# Mutating a minibinder against an archaeal K Homology domain-containing protein

The target is a K Homology domain-containing protein from Archaea.

Target sequence: MQLVKIPEERVKALLGRIEDIEKAGDIKIEATAEEGISISSEDPIMEWKAVDVVKAIGRGFEPDTAMRLFSDDYVLRIISLKDIFKTEKQRIRVKSRVIGTKGKTRSTIEEVSGANVRVYGNTVAFIGKPEEVDLAERAVKMILNGSSHSSVYFFLQKERKKMEDAEQMI

Starting binder sequence: MTLSEVAAEVVRLAAASGSREYYETQQEFIRAFREGPDSVKFTTKNPELREAAERLVAFYEARKAQ

This is the structural model for those sequences.
């Protein structure tokens, strides 16, 4: 049995799909008043994956996207902005840069990498196949380190072409 | 300790070790569970996490041998 805490405003999103999540993972989930979300299964792998599904919903992912984490092919990765930036003002600035005007930067990273990306609270989180998440995380870290959006887009296009060239060599 | 208690401890220790170790341990655990314990070597440098992960694999193999 695992206990996971998510932001209170995200609990409704979880509860609205709880039966679908329980069925997808063959797991039991209970929302407790003050102790958080209780997760249990006879399968330790599915229990751990369900922890990630619940965490992902807490990080702002839609439940359908989070449930992909029940597949062995998909991973969740979370960057804590508090670990990198000392002040809230710095964190607000970098979140704005990761999202970009009308969300264009975030959506471009998603389109080129194939990973889903969410900025929520003090985190940037990723769902995707390991290679997709690696690419998206590298792009986000360039932004966090002060690289221009033009440099990030150029990096993404170069990496996508390398993947396409490698695939054609089959 | 029970299988559930060992599994919960592995998840807790992995979460405390940081995002990279969380992932690597999770993937190694999945491989050990799916493909057998000989398919995996836990790479964490946290000795407490490594011991818990190895114990979890031992529980899994004992259960399959029933």
């Amino acid at each position: 049995m695992q206990l996971v805490k998510i932001p209170e405003e995200r609990v409704k999103a979880l509860l609205g799909r709880i039966e679908d999540i329980e069925k997808a993972g063959d797991i039991k989930i209970e929302a407790t008043a003050e102790e958080g979300i209780s997760i249990s299964s006879e399968d330790p792998i599915m229990e751990w994956k369900a922890v990630d599904v619940v965490k992902a919903i807490g990080r702002g992912f839609e439940p359908d996207t989070a449930m992909r984490l029940f597949s062995d092919d998909y991973v969740l990765r979370i960057i804590s902005l508090k670990d990198i930036f000392k002040t809230e003002k710095q964190r607000i600035r970098v979140k704005s840069r990761v999202i970009g005007t009308k969300g264009k930067t975030r959506s471009t990273i998603e389109e080129v990498s194939g990973a889903n990306v969410r900025v929520y609270g003090n985190t940037v989180a990723f769902i995707g196949k390991p290679e997709e998440v690696d690419l998206a995380e590298r792009a986000v870290k360039m932004i966090l380190n002060g690289s221009s959006h033009s440099s990030v887009y150029f990096f993404l296009q170069k990496e996508r072409k390398k993947m396409e060239d490698a695939e054609q060599m089959i | 300790m029970t299988l559930s208690e060992v599994a919960a401890e592995v998840v807790r220790l992995a979460a405390a070790s940081g995002s990279r170790e969380y992932y690597e341990t999770q993937q190694e655990f999945i491989r050990a569970f799916r493909e057998g314990p000989d398919s995996v070597k836990f790479t964490t440098k946290n000795p407490e996490l490594r011991e818990a992960a190895e114990r979890l694999v031992a529980f899994y193999e004992a259960r399959k041998a029933q």

All structures, and all verdicts on whether a mutation strengthens, weakens or maintains binding, are computed rather than measured.

## Ile30Lys

Problem: Binder Ile30, on helix 2, rests against target Ile45 and Asp72. How does Ile30Lys compare with the starting design?

Solution: It ranks far worse, so the starting design remains the running best. Lys30 forms a salt bridge with target Asp72 but leaves Ile45, and binder Tyr23 stops packing against target Leu76. In this pose, the charge pair apparently cannot repay the lost nonpolar contact.

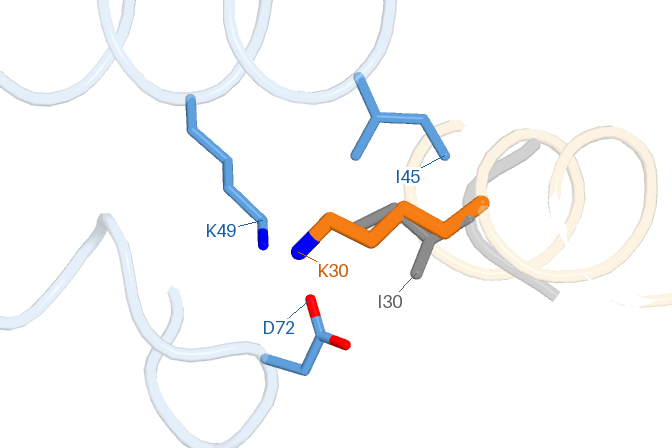
Ile30Lys, with the old side chain gray, the new one orange, and target Ile45, Lys49 and Asp72 blue. Only one of the repeated predictions is pictured each time, with dashes for its possible hydrogen bonds; some don't hold up in repeat predictions, and the text doesn't count them.

## Ser4Met and Ile30Trp

Problem: Binder Ser4, on helix 1, hydrogen-bonds to the backbone of target Met1, while binder Ile30 touches target Ile45 and Asp72. What do Ser4Met and Ile30Trp do together?

Solution: They bring a large predicted loss and are dropped. The candidate cannot be placed reliably on the target. Methionine lacks serine's hydroxyl and tryptophan may be too bulky, but either could be responsible.

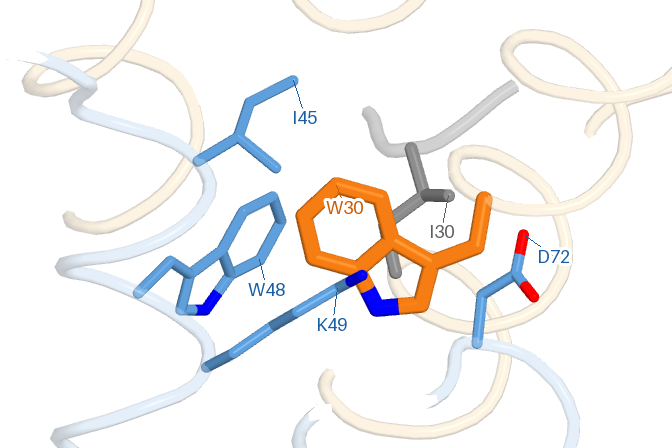
Ile30Trp beside target Ile45, Trp48, Lys49 and Asp72.

## Ser19Gly and Arg34Leu

Problem: On binder helix 2, Ser19 hydrogen-bonds to the backbone of target Ile78, and Arg34 pairs with target Asp72 near the like-charged Lys49. How do Ser19Gly and Arg34Leu fare?

Solution: The candidate ranks far worse and is set aside, with no dependable pose. Leucine removes a possible repulsion but also the salt bridge, and glycine may loosen the helix.

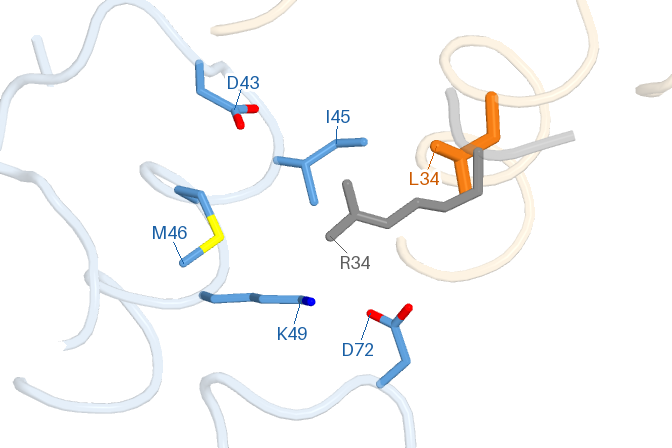
Arg34Leu with target Ile45, Lys49 and Asp72.

## Tyr22Arg

Problem: Binder Tyr22, on helix 2, lies against target Trp48 and hydrogen-bonds to both it and target Asp52. What follows from Tyr22Arg?

Solution: A large predicted loss follows, so tyrosine stays. The binding geometry becomes uncertain. Arginine could in principle pair with the aspartate, which suggests that this site depends on the fit of tyrosine's ring and hydroxyl more than on opposite charge.

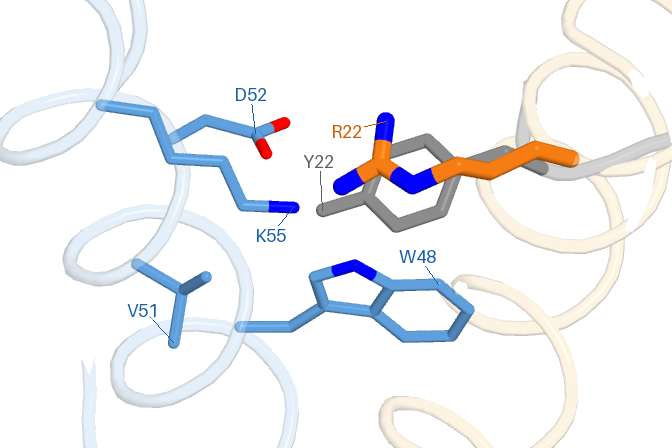
Tyr22Arg laid onto the earlier pose, with target Trp48, Val51, Asp52 and Lys55.

## Leu3Arg, Ala14Val and Phe29Tyr

Problem: In the binder, Leu3 touches target Pro44, Ala14 touches target Trp48, and Phe29 spans target Ile45 and Trp48. Where does a candidate with Leu3Arg, Ala14Val and Phe29Tyr rank?

Solution: It ranks far worse and is discarded. No convincing complex emerges. Adding a charge, a branch and a hydroxyl to nonpolar contacts could spoil their fit, though the effects cannot be separated.

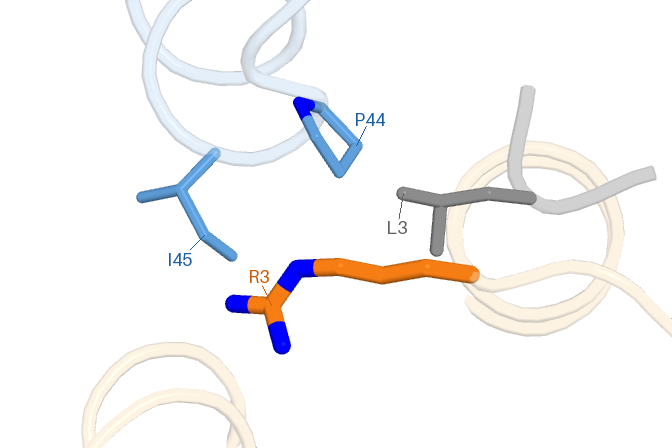
Leu3Arg near target Pro44 and Ile45.

## Val11Ala and Arg63Phe

Problem: Binder Val11, on helix 1, contacts target Gln2 and Trp48. Binder Arg63, on helix 3, hydrogen-bonds to the backbone of target Glu42. What comes of Val11Ala with Arg63Phe?

Solution: The pair ranks worse and is not kept. Ala11 reaches only target Trp48, and Phe63 finds no lasting partner. Binder Ser4 gains a hydrogen bond to target Glu47 and binder Ala8 meets target Gln2, but binder Tyr23 loses its packing on target Leu76. The new contacts seemingly fail to cover the losses.

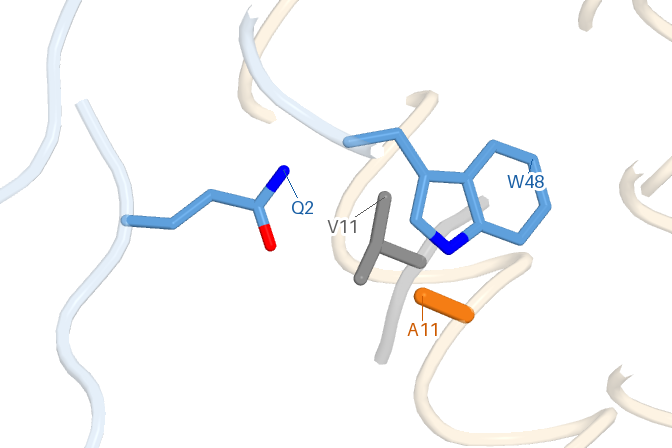
Val11Ala beside target Gln2 and Trp48.

## Ala14Met and Arg63Lys

Problem: Binder Ala14, on helix 1, sits against target Trp48, and binder Arg63 bonds to the backbone of target Glu42. What is the effect of Ala14Met and Arg63Lys?

Solution: The predicted loss is large, and the running best stands. The pose is unresolved. Methionine may crowd the tryptophan, or lysine may fail to reproduce arginine's hydrogen bond.

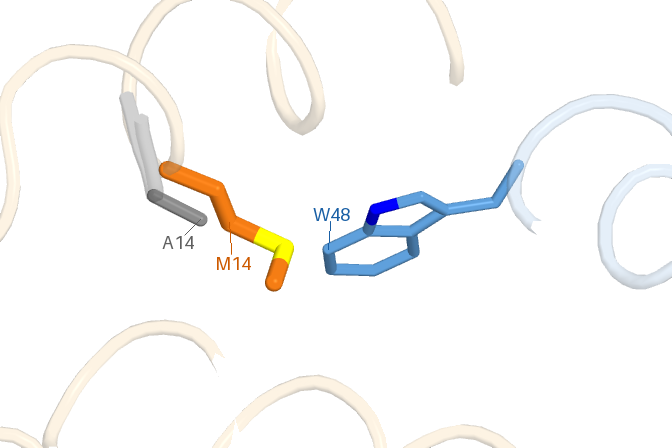
Ala14Met overlaid on the earlier pose, next to target Trp48.

## Ala8Val, Val11Gln and Arg34Tyr

Problem: In the binder, Ala8 grazes target Met1 and Gln2, Val11 contacts target Gln2 and Trp48, and Arg34 pairs with target Asp72. How do Ala8Val, Val11Gln and Arg34Tyr fare?

Solution: Together they rank far worse, and none is retained. Without a trustworthy pose the cause is open, but a polar group beside the tryptophan and removal of the salt bridge are plausible costs.

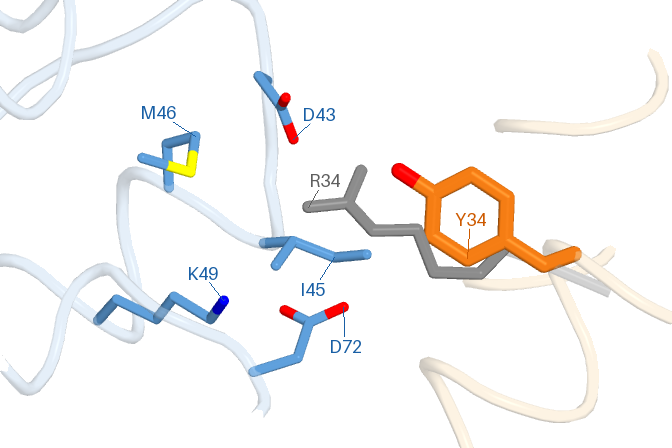
Arg34Tyr laid onto the earlier pose, with target Ile45, Lys49 and Asp72.

## Val11Trp and Tyr23Val

Problem: Binder Val11 touches target Gln2 and Trp48. Binder Tyr23, on helix 2, lies against target Leu76 and Arg77 and hydrogen-bonds to the Leu76 backbone. What happens with Val11Trp and Tyr23Val?

Solution: The result is a predicted loss, and both are dropped. Trp11 contacts target Trp48 and Val51, while Val23 touches only target Val75. Losing tyrosine's reach and hydrogen bond may outweigh anything the tryptophan adds.

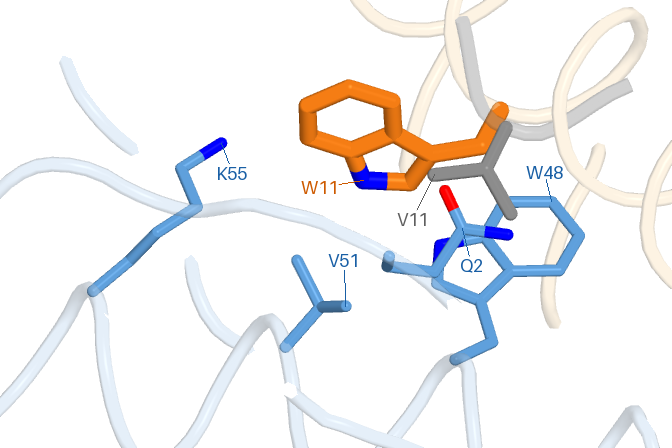
Val11Trp among target Gln2, Trp48, Val51 and Lys55.

## Ala14Val, Tyr23Asp and Ile30Met

Problem: In the binder, Ala14 meets target Trp48, Tyr23 meets target Leu76 and Arg77, and Ile30 meets target Ile45 and Asp72. How does combining Ala14Val, Tyr23Asp and Ile30Met turn out?

Solution: It ranks far worse than the starting design, still the running best. No reliable arrangement is found. Valine could crowd the tryptophan, and aspartate replaces a broad ring with a short, charged group.

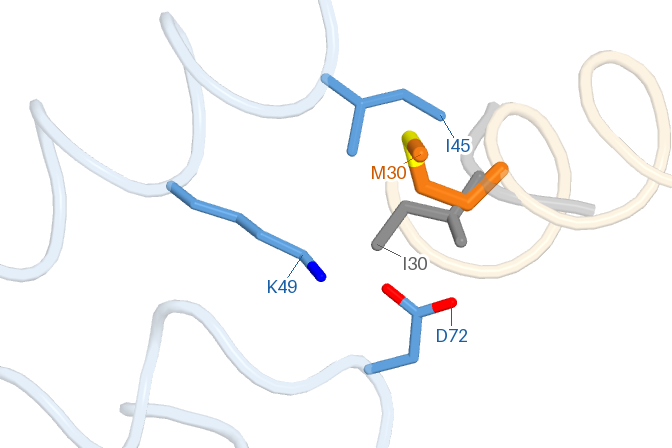
Ile30Met overlaid on the earlier pose, with target Ile45, Lys49 and Asp72.

## Leu3Ile

Problem: Binder Leu3, early in helix 1, leans on target Pro44. What does Leu3Ile, which only moves a branch point, do?

Solution: It ranks better and becomes the running best. Ile3 has no consistent target contact. The binder's Ala7 backbone now hydrogen-bonds to target Gln2, its Tyr23 shifts its packing from target Leu76 to Pro130, and its Arg63 releases target Glu42. These contacts do not clearly explain the gain, though the helices may settle differently.

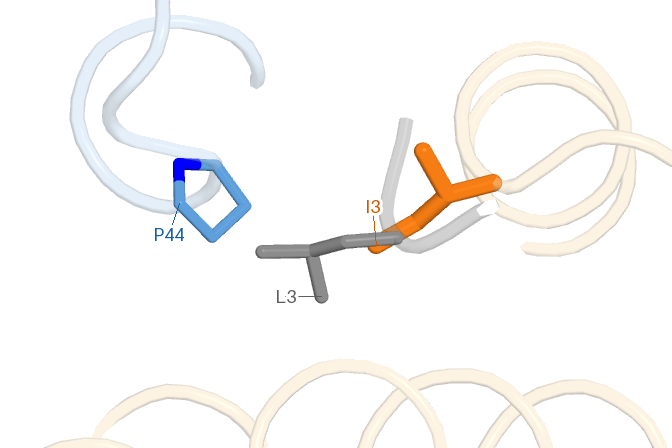
Leu3Ile with target Pro44.

## Ser17Leu and Phe29Leu

Problem: Binder Ser17, in a loop, has no regular target partner, while binder Phe29, on helix 2, now covers target Pro44, Ile45 and Trp48. How do Ser17Leu and Phe29Leu change the ranking?

Solution: They give a predicted gain and are carried forward. Leu17 also lacks a regular partner, and Leu29 touches only target Trp48. Binder Thr25 and Leu56 pick up target Trp48 and Pro44 respectively, and binder Arg63 regains its hydrogen bond. The recent contacts of binder Ala7 and Tyr23 disappear, as does a like-charge approach of binder Arg20 to target Arg77. The benefit may lie in this repacking, but neither mutation can be credited alone.

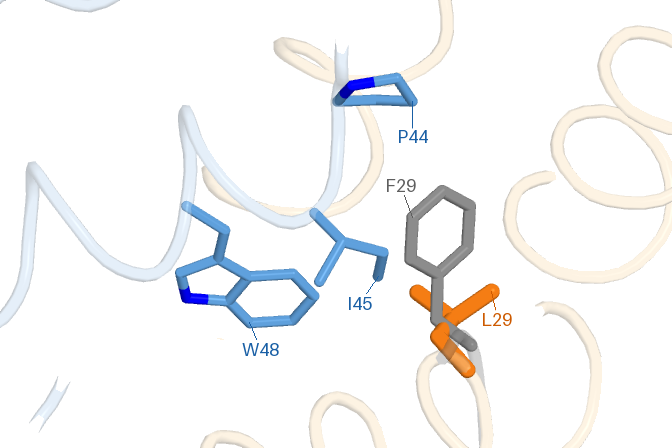
Phe29Leu beside target Pro44, Ile45 and Trp48.

## Gln26Arg

Problem: Binder Gln26, midway along helix 2, rests on target Trp48 and hydrogen-bonds to target Asp52. How does Gln26Arg fare?

Solution: This candidate ranks far worse and is not adopted. Arg26 keeps target Trp48 and bonds to the backbones of target Asp72 and Tyr74, but does not engage Asp52. Binder Tyr23 regains target Pro130, while binder Val11 and Thr25 lose target Gln2 and Trp48 respectively. In this pose, arginine probably brings a charge into the interface without a salt bridge to offset it.

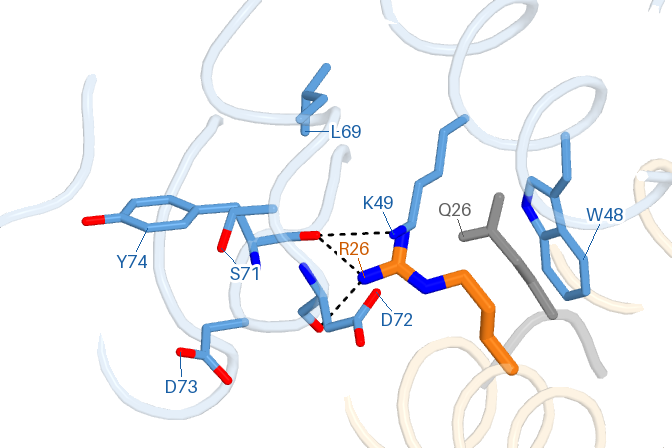
Gln26Arg with target Trp48, Lys49, Asp72 and Tyr74.

## Ser4Asp, Ser19Pro and Ile30Lys

Problem: Binder Ser4 and Ser19 hydrogen-bond to the backbones of target Met1 and Ile78 respectively, and binder Ile30 touches target Ile45 and Asp72. What results from Ser4Asp, Ser19Pro and Ile30Lys?

Solution: The candidate ranks better and takes over as the running best, in a shifted pose. Asp4 keeps the bond to target Met1 and also packs against it. Pro19, a residue suited to helix starts, meets target Val133 and Asp134. Lys30 forms its salt bridge with target Asp72, this time retaining contact with Ile45.

The backbones of binder Ala15 and Leu17 now bond to target Arg77, and binder Arg20 touches target Glu131. Binder Val11, Thr25 and Gln26 lose target Gln2, Trp48 and Asp52 respectively. The new seating may be why a lysine that was costly alone is acceptable here.

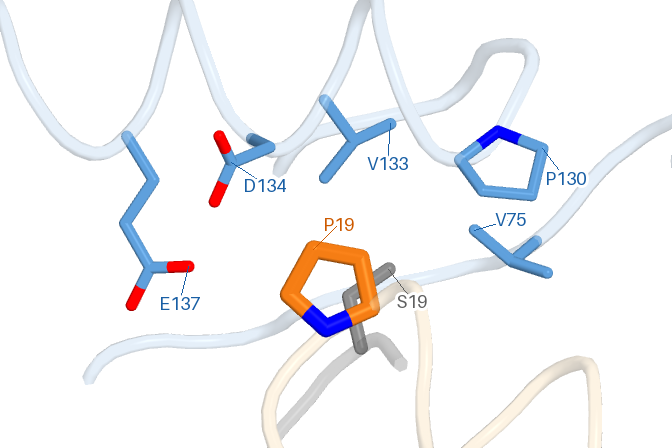
Ser19Pro, with the old binder laid onto the new pose, near target Pro130, Val133 and Asp134.

## Val11Ile and Gln26Arg

Problem: Binder Val11 now touches only target Trp48, and binder Gln26 lies against target Trp48 and Lys49. What do Val11Ile and Gln26Arg do here?

Solution: They yield a predicted gain, and both are kept. Ile11 spans target Gln2, Trp48 and Val51. Arg26 retains glutamine's packing, bonds to the backbones of target Asp72 and Tyr74, and now forms a salt bridge with target Asp52. Binder Asp4 gains a backbone hydrogen bond to target Gln2, though it nears the like-charged Glu47. Pairing arginine's charge plausibly explains the contrast with its earlier loss, but isoleucine may contribute too.

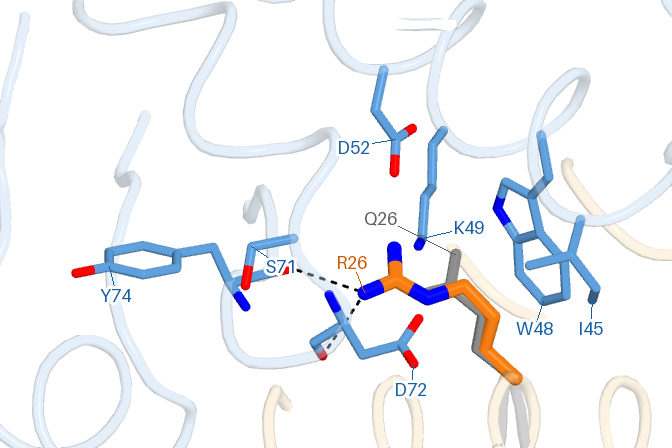
Gln26Arg among target Trp48, Lys49, Asp52, Asp72 and Tyr74.

## Phe33Ile

Problem: Binder Phe33, late in helix 2, covers target Pro44 and Ile45. Where does Phe33Ile rank?

Solution: It ranks about the same, and the running best keeps phenylalanine. Ile33 touches only target Pro44, while binder Leu29 picks up target Ile45, perhaps compensating. Binder Leu17 loses its bond to target Arg77, and binder Lys30 its packing on target Asp72.

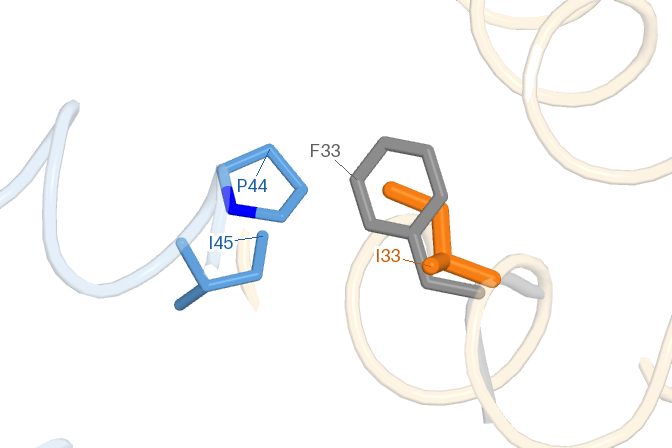
Phe33Ile beside target Pro44 and Ile45.

## Val10Ile

Problem: Binder Val10, on helix 1, contacts target Trp48. What difference does Val10Ile make?

Solution: Predicted binding is essentially unchanged, so valine stays. Ile10 touches the same tryptophan, and binder Leu29 gains target Ile45. There seems to be room for the extra carbon but little reward.

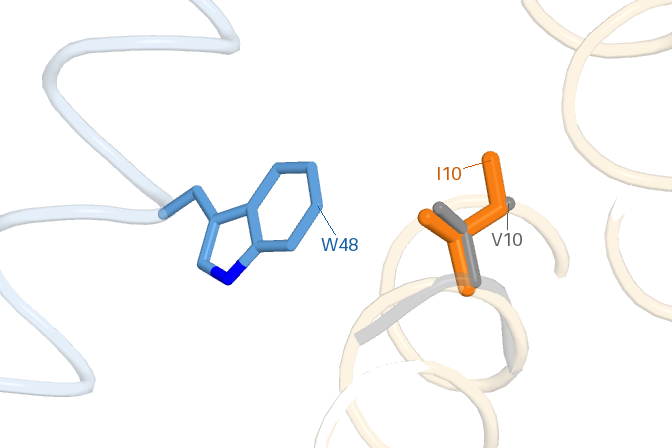
Val10Ile next to target Trp48.

## Ile11Val and Tyr22Asp

Problem: Binder Ile11 spans target Gln2, Trp48 and Val51. Binder Tyr22 lies against target Trp48 and Val75 and hydrogen-bonds to Trp48 and Asp52. How do Ile11Val and Tyr22Asp fare?

Solution: They cause a large predicted loss and are discarded. The binder's placement becomes uncertain. Since earlier running bests carry Val11, the likelier cause is Asp22, which removes the ring and would put negative charge near target Asp52.

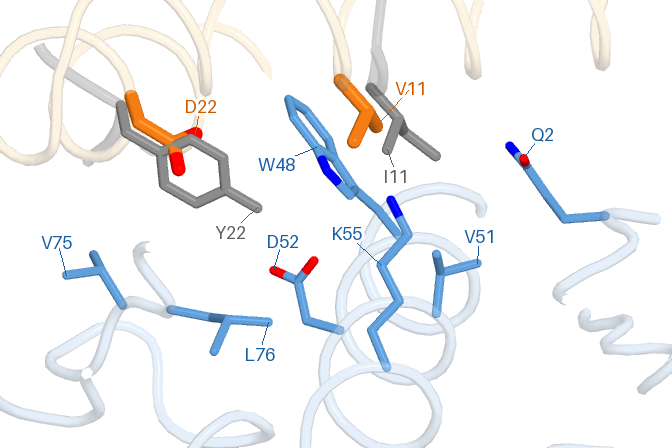
Tyr22Asp and Ile11Val with target Gln2, Trp48, Val51, Asp52 and Val75.

## The resulting design and what the target wants

The overall best is the candidate that adds Val11Ile and Gln26Arg to Leu3Ile, Ser4Asp, Ser17Leu, Ser19Pro, Phe29Leu and Ile30Lys. It ranks far better than the start, with a confidently predicted interface.

Final binder sequence: MTIDEVAAEVIRLAAALGPREYYETRQELKRAFREGPDSVKFTTKNPELREAAERLVAFYEARKAQ

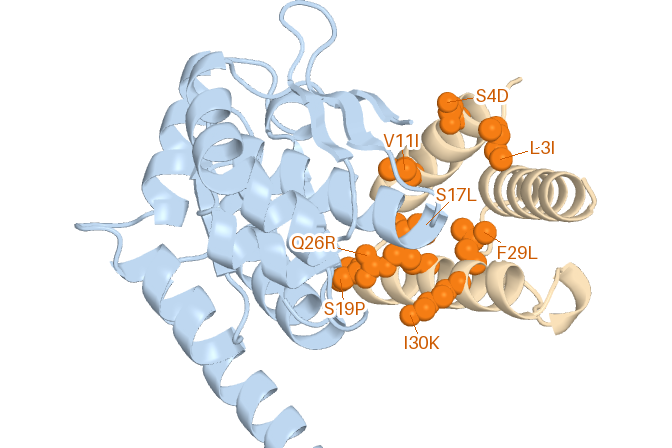
The final complex, with the target pale blue, the binder pale orange and side chains that differ from the start as orange spheres.

The predictions favor a binder that surrounds target Trp48, here with Val10, Ile11, Ala14, Tyr22, Arg26 and Leu29. Medium aliphatic side chains suit binder positions 10, 11 and 29. Position 14 appears best left small, although larger residues appear only alongside other mutations. Position 22 favors tyrosine, which supplies both packing and hydrogen bonds.

Positive residues at binder positions 26 and 30 are favored conditionally: Arg26 in a pose where it pairs with target Asp52, and Lys30 where it pairs with target Asp72 while still covering Ile45. Around the edges, the best design sets binder Asp4 against target Met1, binder Pro19 and Tyr23 near target Pro130, and binder backbone groups against target Arg77. Phenylalanine and isoleucine serve about equally at binder position 33, over target Pro44. Binder position 3 prefers isoleucine to leucine, even without a direct contact.

The predictions disfavor charged replacements for binder Tyr22 and new charges that cost packing or lack a partner. Removing binder Tyr23 or Arg34 also looks risky, though that evidence comes only from combined mutations.